# Antibody variants against an archaeal MIP18 family-like domain-containing protein

The target was a MIP18 family-like domain-containing protein from Archaea.

Target sequence: MSEASSAIHRTVARTLRKRKDPHGKSITDPAVLKGVEIDDAGIVELWIRPSNPHCPCCLDDLIDLRGVLKKQRGILACHIEVVGIPQSDRWTAAVNE

Starting antibody Fv, with VH and VL each numbered sequentially: VH: QVQLVQSGAEVKKPGASVKVSCKASGYTFTDYYIHWVRQAPGQGLEWMGYINANRNGTSYHQNFKDRVTMTRDTSISTAYMELSRLRSDDTAVYYCARDLSWDDGPLGMDIWGQGTTVTVSS VL: DIVMSQSPSSLSASVGDRVTITCKSSQSLRSSINGVFLVAWYQQKPGKSPKLLIYWAMIRLSGVPDRFSGSGSGTDFTLTISSLQPEDFATYYCQQNLDGITFGQGTKLEIK

Predicted starting complex, target first:
């Protein structure tokens, strides 16, 4: 594993462990964070189940999270796959616009 | 090119001390914690402690706290582990390992040294 | 110390098999701060240093093949290899880092 890849893992971990969703649940809670993939090129992928599948605030929060991650040094792209809820494909499309 | 290179094998008598070195290259030494982990022949991994390379802060497992000293020299990017009052059951391979985490709690040991064999026999 | 109990202690399998290695902790490994499970998984081949595969129970380190996955919650955690390759025959260790660091006793994965 390259040092650049190690730095991205460290940055993602630091960002996620400090973040709460609009309902006060840590984004890293296993009920919310279902998966993470980080490659050597700086592409970050997250699998997230929103705390409330009917709340626009949860959708807006994921849009913001993606934006925060995309701005970090070394992160080339960020994709958030919304899972475990009705209409997850529509959420996924909206978050990654 | 990120690597940890450890000092060579040691043969010691019971009651002696051993000091193993771990030289870091290819990254900023003071940005990471260094763990020390040992493995007795045919056995599993046993954590001994870590040192914060930046602040010289240490945390030792209770089984070793009376006998282990972990230090570092930032000018040469080198960590050290000294184990005193050696006994035959200290015979093991001793590893240094970098933690992926910088200034938070541990995440996992992403880079390991090659290991240093310490043999304690009378 | 938090005890990490791995099972099985050894396992024989064939190339292409799906393998699951289990680790059970003596207490919940959930962080009270952020809810992650503080578990890592390592692979070690004879005569070699361990290699980190997974941290936070489920995050695969870059460069680790996607046939490796980690899962679990509370006290029960698993490492799964979806289709064994010849290079996967090794010893695997789980590790907790909630309170100090403790390794499981290891699982030796051998060719059948």
């Amino acid at each position: 594993m390259s040092e650049a890849s190690s730095a991205i893992h460290r940055t993602v971990a630091r960002t996620l462990r400090k973040r709460k969703d609009p309902h006060g649940k840590s984004i890293t809670d296993p009920a919310v964070l279902k998966g993470v993939e980080i490659d050597d090129a700086g592409i970050v992928e997250l699998w997230i189940r929103p705390s409330n599948p009917h709340c626009p605030c949860c959708l807006d929060d994921l849009i913001d999270l993606r934006g925060v991650l995309k701005k970090q040094r070394g992160i080339l792209a960020c994709h958030i796959e919304v899972v475990g809820i009705p209409q997850s494909d529509r959420w996924t499309a909206a978050v990654n616009e | 090119q990120v690597q940890l290179v450890q000092s060579g094998a040691e043969v010691k008598k019971p009651g002696a001390s051993v000091k193993v070195s771990c030289k870091a290259s290819g990254y900023t030494f003071t940005d990471y914690y260094i763990h020390w982990v040992r493995q007795a022949p045919g056995q599993g991994l046993e954590w001994m402690g870590y040192i914060n390379a930046n602040r010289n802060g240490t945390s030792y497992h209770q089984n070793f706290k009376d006998r282990v000293t972990m230090t570092r020299d930032t000018s040469i990017s080198t960590a050290y582990m000294e184990l005193s009052r050696l006994r035959s059951d200290d015979t093991a391979v001793y590893y240094c390992a970098r933690d992926l985490s910088w200034d938070d709690g541990p995440l996992g040991m992403d880079i390991w040294g090659q290991g240093t064999t310490v043999t304690v026999s009378s | 110390d938090i005890v990490m109990s791995q099972s099985p202690s050894s396992l024989s399998a064939s190339v292409g098999d799906r393998v699951t290695i289990t680790c059970k902790s003596s207490q919940s490994l959930r962080s009270s701060i952020n809810g992650v499970f503080l578990v890592a998984w390592y692979q070690q081949k004879p005569g070699k240093s361990p290699k980190l595969l997974i941290y936070w129970a489920m995050i695969r380190l870059s460069g680790v093949p996607d046939r490796f996955s980690g899962s679990g919650s509370g006290t029960d955690f698993t490492l799964t290899i979806s289709s064994l390759q010849p290079e996967d025959f090794a010893t695997y260790y789980c590790q907790q880092n909630l309170d100090g660091i403790t390794f499981g006793q290891g699982t030796k994965l051998e060719i059948k």

All structures and binding outcomes described here were computed, and none rests on an affinity measurement.

## Round 1: VL M58P/R60L

VL M58P/R60L, in CDR-L2, made the antibody far less likely to bind, by the model. VL M58 had rested against target L33, and VL R60 had formed a salt bridge with target E37. The variant could not be placed reliably on the target. Loss of the charge, the backbone constraint of proline, or both may have been responsible. The starting design remained the parent sequence.

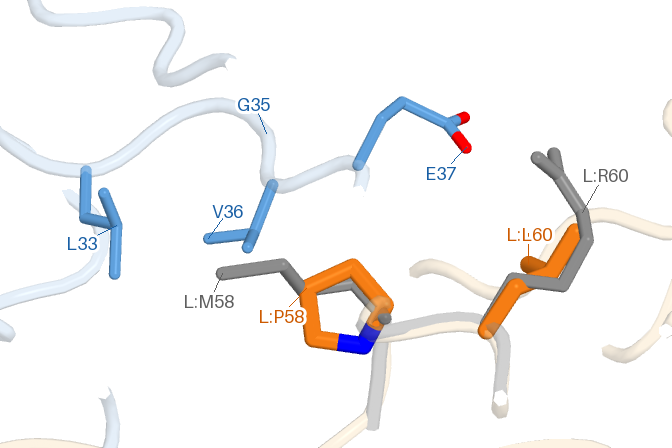
VL M58P/R60L overlaid on the parent pose near target L33 and E37, with old side chains in gray, new ones in orange and target residues in blue. Each close-up shows one of several predicted models, with close polar atoms joined by dashes; a bond that most other predictions lack is treated as absent in the text.

## Round 2: VH L107R

With VH L107R, in CDR-H3, computed binding went down sharply. The leucine had only grazed target A13 and R17, and no dependable pose emerged for the variant. A long, positive side chain probably fitted poorly beside this arginine-rich target helix. Leucine was kept.

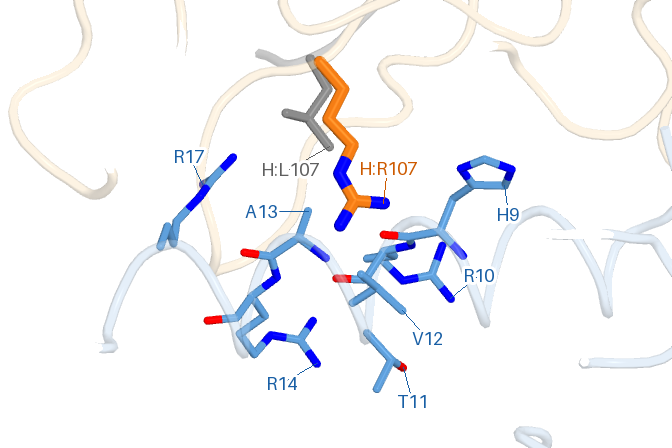
VH L107R superimposed on the parent pose beside target R10, A13, R14 and R17.

## Round 3: VH D110L

VH D110L, in CDR-H3, was predicted to destabilize the complex severely. The aspartate had touched target M1 and hydrogen-bonded to target S6. The variant's contacts were uncertain, but a leucine side chain cannot pair with a serine hydroxyl, which suggested that the polar contact mattered. The parent sequence stood.

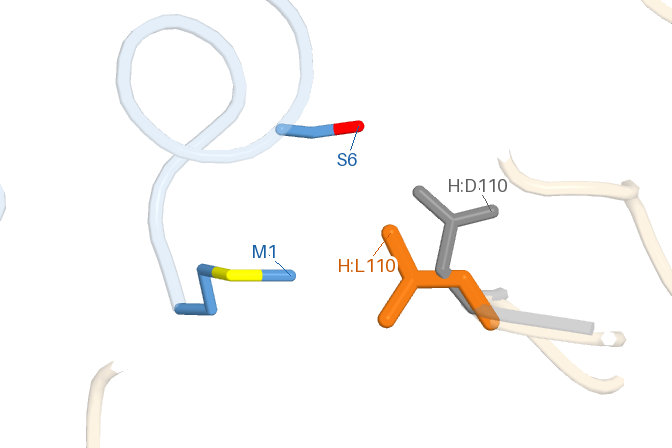
VH D110L with target M1 and S6.

## Round 4: VH D104Y

The CDR-H3 substitution VH D104Y brought a large fall in computed binding. The aspartate had lain against target R17, on a helix that also carried R14 and K18. Placing a bulky, neutral ring there may have cost electrostatic attraction or caused crowding, although the modelled pose was too uncertain to tell. The substitution was dropped.

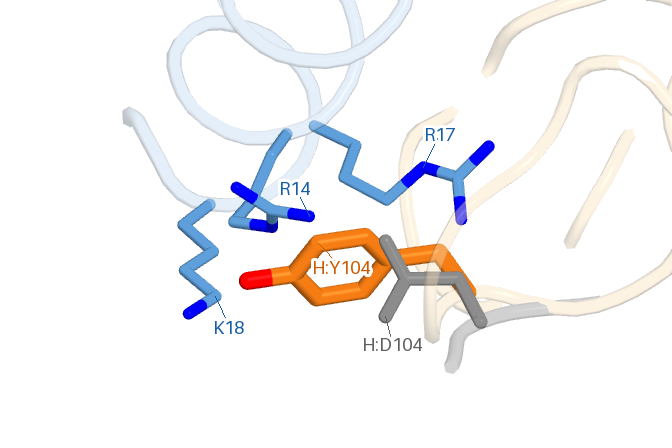
VH D104Y overlaid on the parent pose near target R14, R17 and K18.

## Round 5: VL R60L

VL R60L on its own left the antibody much less likely to bind, by the model. No reliable complex was obtained, and leucine had no charge with which to replace the salt bridge to target E37. This substitution was thus sufficient for a loss like that of round 1, though it did not show VL M58P to be harmless. Arginine stayed.

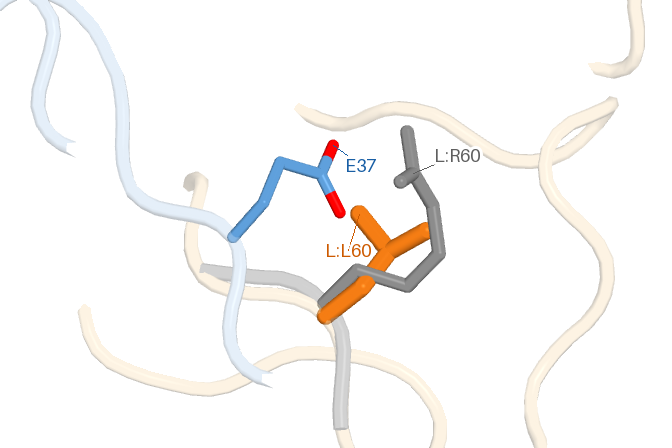
VL R60L placed on the parent pose opposite target E37.

## Round 6: VL Y55H/W56M

VL Y55H/W56M was predicted to destabilize the complex greatly. The framework residue VL Y55 had leaned on target H9 and hydrogen-bonded to it, while VL W56 in CDR-L2 had spanned target A13, R17 and T28. The variant had no well-defined binding mode. Its smaller side chains plausibly covered this surface less well, but their effects could not be separated. Neither was retained.

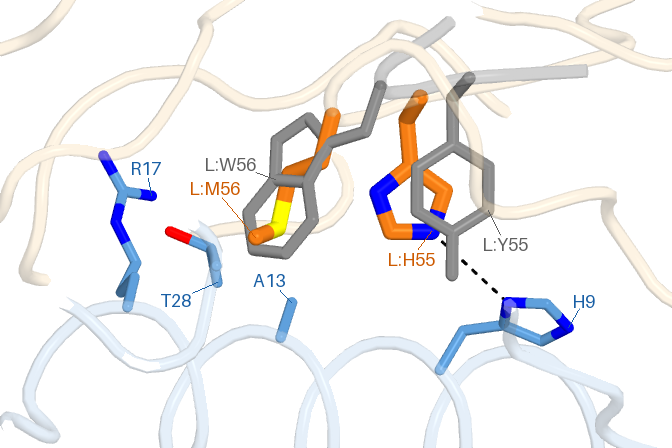
VL Y55H/W56M with target H9, A13, R17 and T28.

## Round 7: VH L100T/VL N34S

Computed binding dropped steeply with VH L100T/VL N34S. In CDR-H3, VH L100 had nestled against target S6 and H9, and in CDR-L1 the backbone of VL N34 had hydrogen-bonded to target T28. Threonine offers less nonpolar surface than leucine, and serine might have altered the light-chain loop. Without a trustworthy pose or separate tests, neither could be singled out. The parent sequence was unchanged.

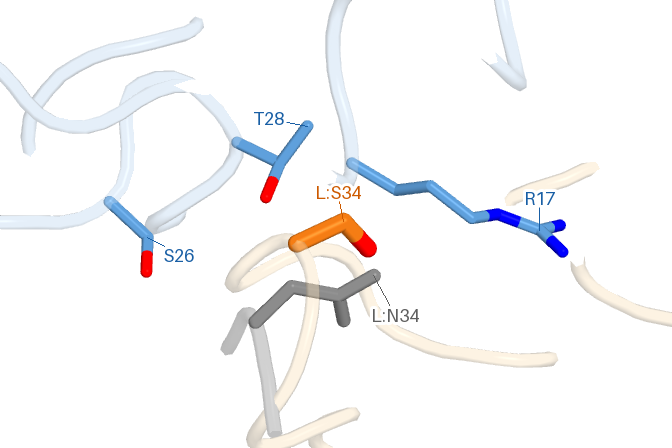
VL N34S superimposed on the parent pose near target R17, S26 and T28.

## Round 8: VL M58F

VL M58F, in CDR-L2, made the antibody more likely to bind, by the model. Like methionine, phenylalanine lay against target L33, and its rigid ring may have offered that leucine a better hydrophobic surface. Hydrogen bonds also appeared elsewhere, between the backbone of VH D31 and target R10, and between VL N34 and the backbone of target R17. The variant became the parent sequence.

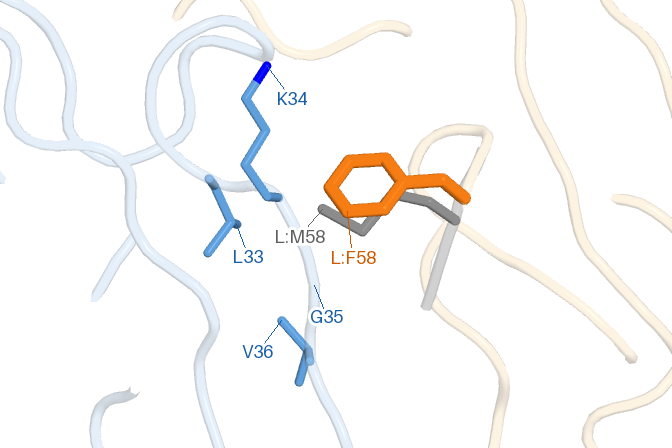
VL M58F beside target L33, K34, G35 and V36.

## Round 9: VH R98Y/D103I

The CDR-H3 pair VH R98Y/D103I was predicted to destabilize the complex strongly. VH R98 had formed a salt bridge with target E3, and VH D103 had formed one with target R14 while bonding through its backbone to target R17. The variant's position on the target was unresolved. Removing charges that complemented the helix was a likely cause, with the share of each unknown. The pair was discarded.

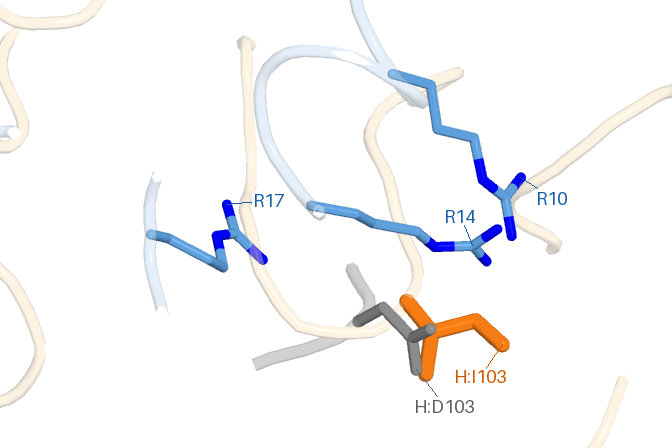
VH D103I overlaid on the parent pose near target R10, R14 and R17.

## Round 10: VL V36N/F58P

With VL V36N/F58P, computed binding went far down. VL V36 in CDR-L1 had contacted target T28, and VL F58 had covered target L33. No convincing pose remained. Lost nonpolar contact at either site, or distortion of CDR-L2 by proline, could have explained the result. As in round 1, proline was not tested alone. The parent sequence was kept.

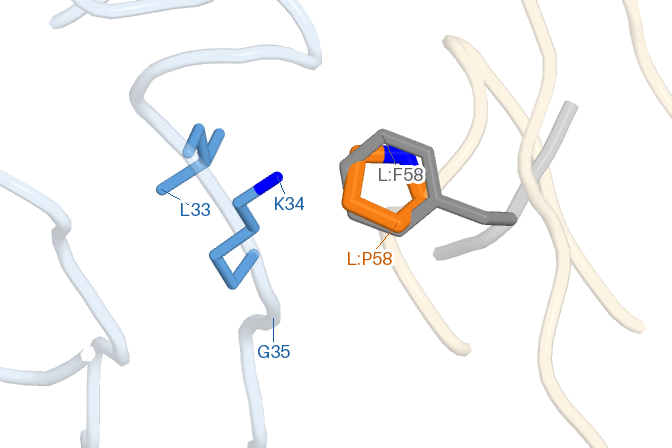
VL F58P with target L33, K34 and G35.

## Round 11: VL I33D

VL I33D, in CDR-L1, was predicted to stabilize the complex. Both the old and new residues made only marginal contact with target K20 and S26, so direct contacts did not explain the gain. An acidic group may simply have suited this peripheral site near a lysine better than a hydrophobic one. The substitution was carried forward alongside VL M58F.

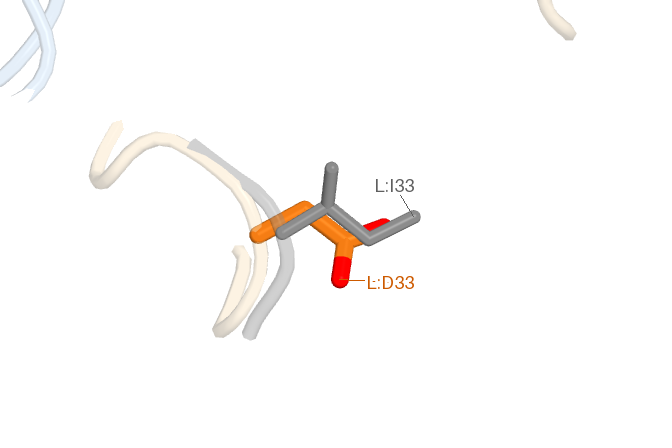
VL I33D, with no target residue near enough to be drawn.

## Round 12: VH D110Y

Computed binding went down with VH D110Y. Tyrosine touched target M1 and S6 but lacked the aspartate's hydrogen bond to S6, and a new bond between VL S62 and target S5 did not make up the difference. Together with round 3, this suggested that the site favored a small hydrogen-bond acceptor over hydrophobic bulk. Aspartate was retained.

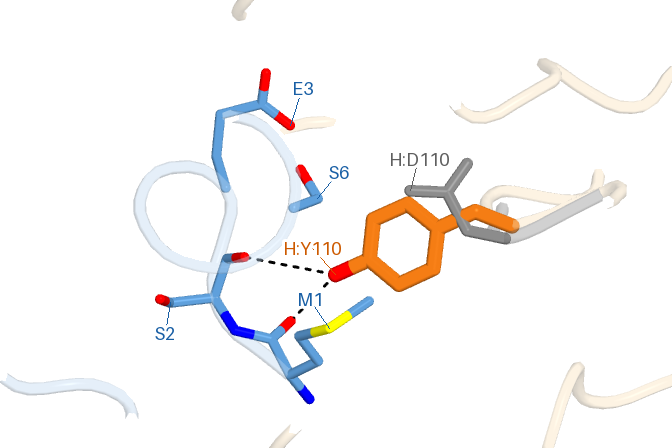
VH D110Y with target M1, S2, E3 and S6.

## Round 13: VH W102A/VL F37N

VH W102A/VL F37N made the antibody far more likely to bind, by the model. In the parent sequence, VH W102 in CDR-H3 had rested on target R14, and VL F37 in CDR-L1 on target P30. The new alanine only brushed target R10 and the asparagine hardly reached target P30, while VL S62 gained contact with target D39.

These lighter contacts did not readily account for so large a gain. Removing aromatic bulk may have let the loops settle better, but neither substitution could be credited alone. Both entered the parent sequence.

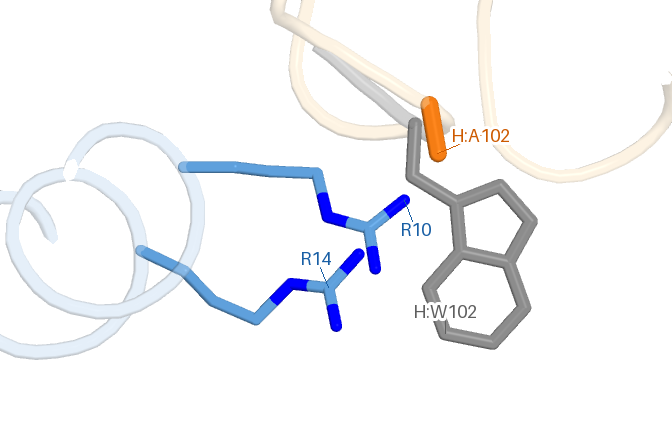
VH W102A near target R10 and R14.

## Round 14: VL N34Y

VL N34Y, in CDR-L1, was predicted to destabilize the complex by a wide margin. Tyrosine kept the backbone hydrogen bond to target T28 and lay against target R17, but the asparagine's bonds to the backbones of target R17 and D29 disappeared. VL F58 also lost touch with target G35, as did VL S62 with target D39. The ring apparently disturbed a close polar fit, and it was not adopted.

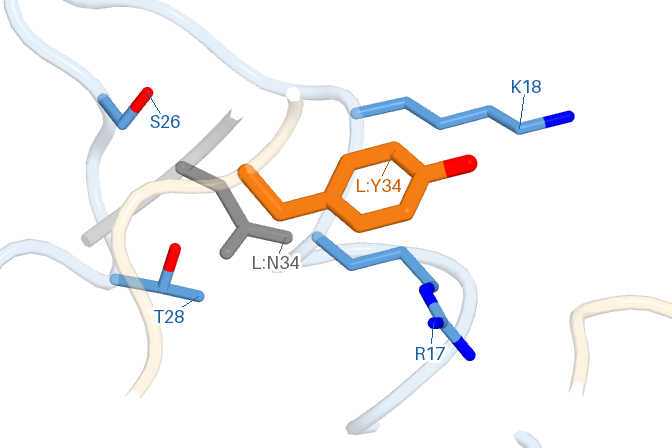
VL N34Y among target R17, K18, S26 and T28.

## Round 15: VH R98L

VH R98L, in CDR-H3, sent computed binding sharply down. The salt bridge with target E3 vanished, and leucine found no lasting contact. VH Y32 also lost its hydrogen bond to target E3, and VH D31 its salt bridge and packing with target R10. New contacts of VH L107 with target R17 and VL F58 with target K34 did not compensate. Consistent with round 9, the arginine seemed to anchor a wider polar network, and it stayed.

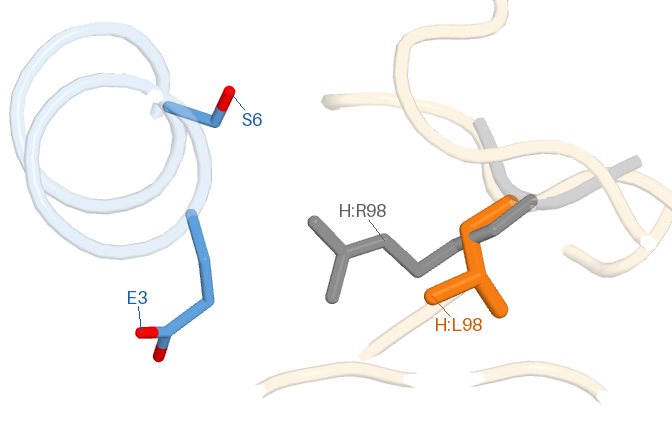
VH R98L with target E3 and S6.

## Round 16: VL W56Q

With VL W56Q, in CDR-L2, the antibody was much less likely to bind, by the model. Tryptophan had bridged target A13, R17 and T28, whereas the variant could not be positioned with any certainty. A flexible, polar side chain probably could not replace the broad indole surface, a reading that also fitted round 6. The parent sequence was retained.

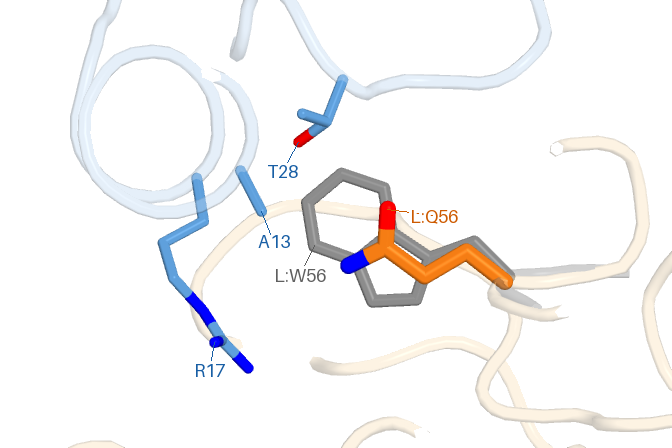
VL W56Q superimposed on the parent pose near target A13, R17 and T28.

## The resulting design and the target's preferences

The best design overall came from round 13 and carried VH W102A and VL I33D/F37N/M58F. Its computed binding was far above that of the starting antibody, and its interface was modelled with confidence.

Final sequence: VH: QVQLVQSGAEVKKPGASVKVSCKASGYTFTDYYIHWVRQAPGQGLEWMGYINANRNGTSYHQNFKDRVTMTRDTSISTAYMELSRLRSDDTAVYYCARDLSADDGPLGMDIWGQGTTVTVSS VL: DIVMSQSPSSLSASVGDRVTITCKSSQSLRSSDNGVNLVAWYQQKPGKSPKLLIYWAFIRLSGVPDRFSGSGSGTDFTLTISSLQPEDFATYYCQQNLDGITFGQGTKLEIK

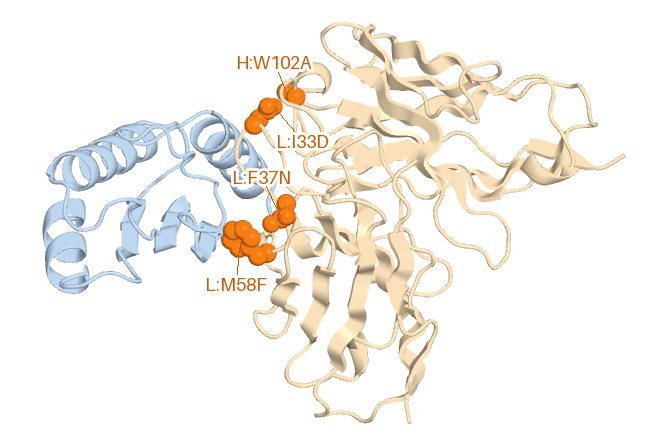
The whole final complex, with the target in pale blue, the antibody in pale orange and the side chains that differ from the start as orange spheres.

The predictions favored complementary charges, most clearly arginine at VH 98 for target E3 and at VL 60 for target E37. The basic face of the target helix was met by aspartates, with VH D104 engaging target R14 and R17. Salt bridges from VH D31 to target R10 and from VL R30 to target D29 followed the same pattern, although those positions were never varied.

Compact polar side chains were preferred at VH D110, for target S6, and at VL N34, for the target backbone. Aromatic rings were favored at VL W56, across target A13, R17 and T28, and at VL F58, against target L33. VL Y55, VL V36 and VH L100 also lined the interface, but were changed only in pairs. Elsewhere the model preferred aspartate at VL 33 and, taken together, smaller residues at VH 102 and VL 37.

The predictions argued against replacing the charged anchors with leucine, putting tyrosine at VH 104, VH 110 or VL 34, removing the ring at VL 56, or adding arginine at VH 107 beside the basic helix. Proline at VL 58 remained suspect, though its own effect was never isolated.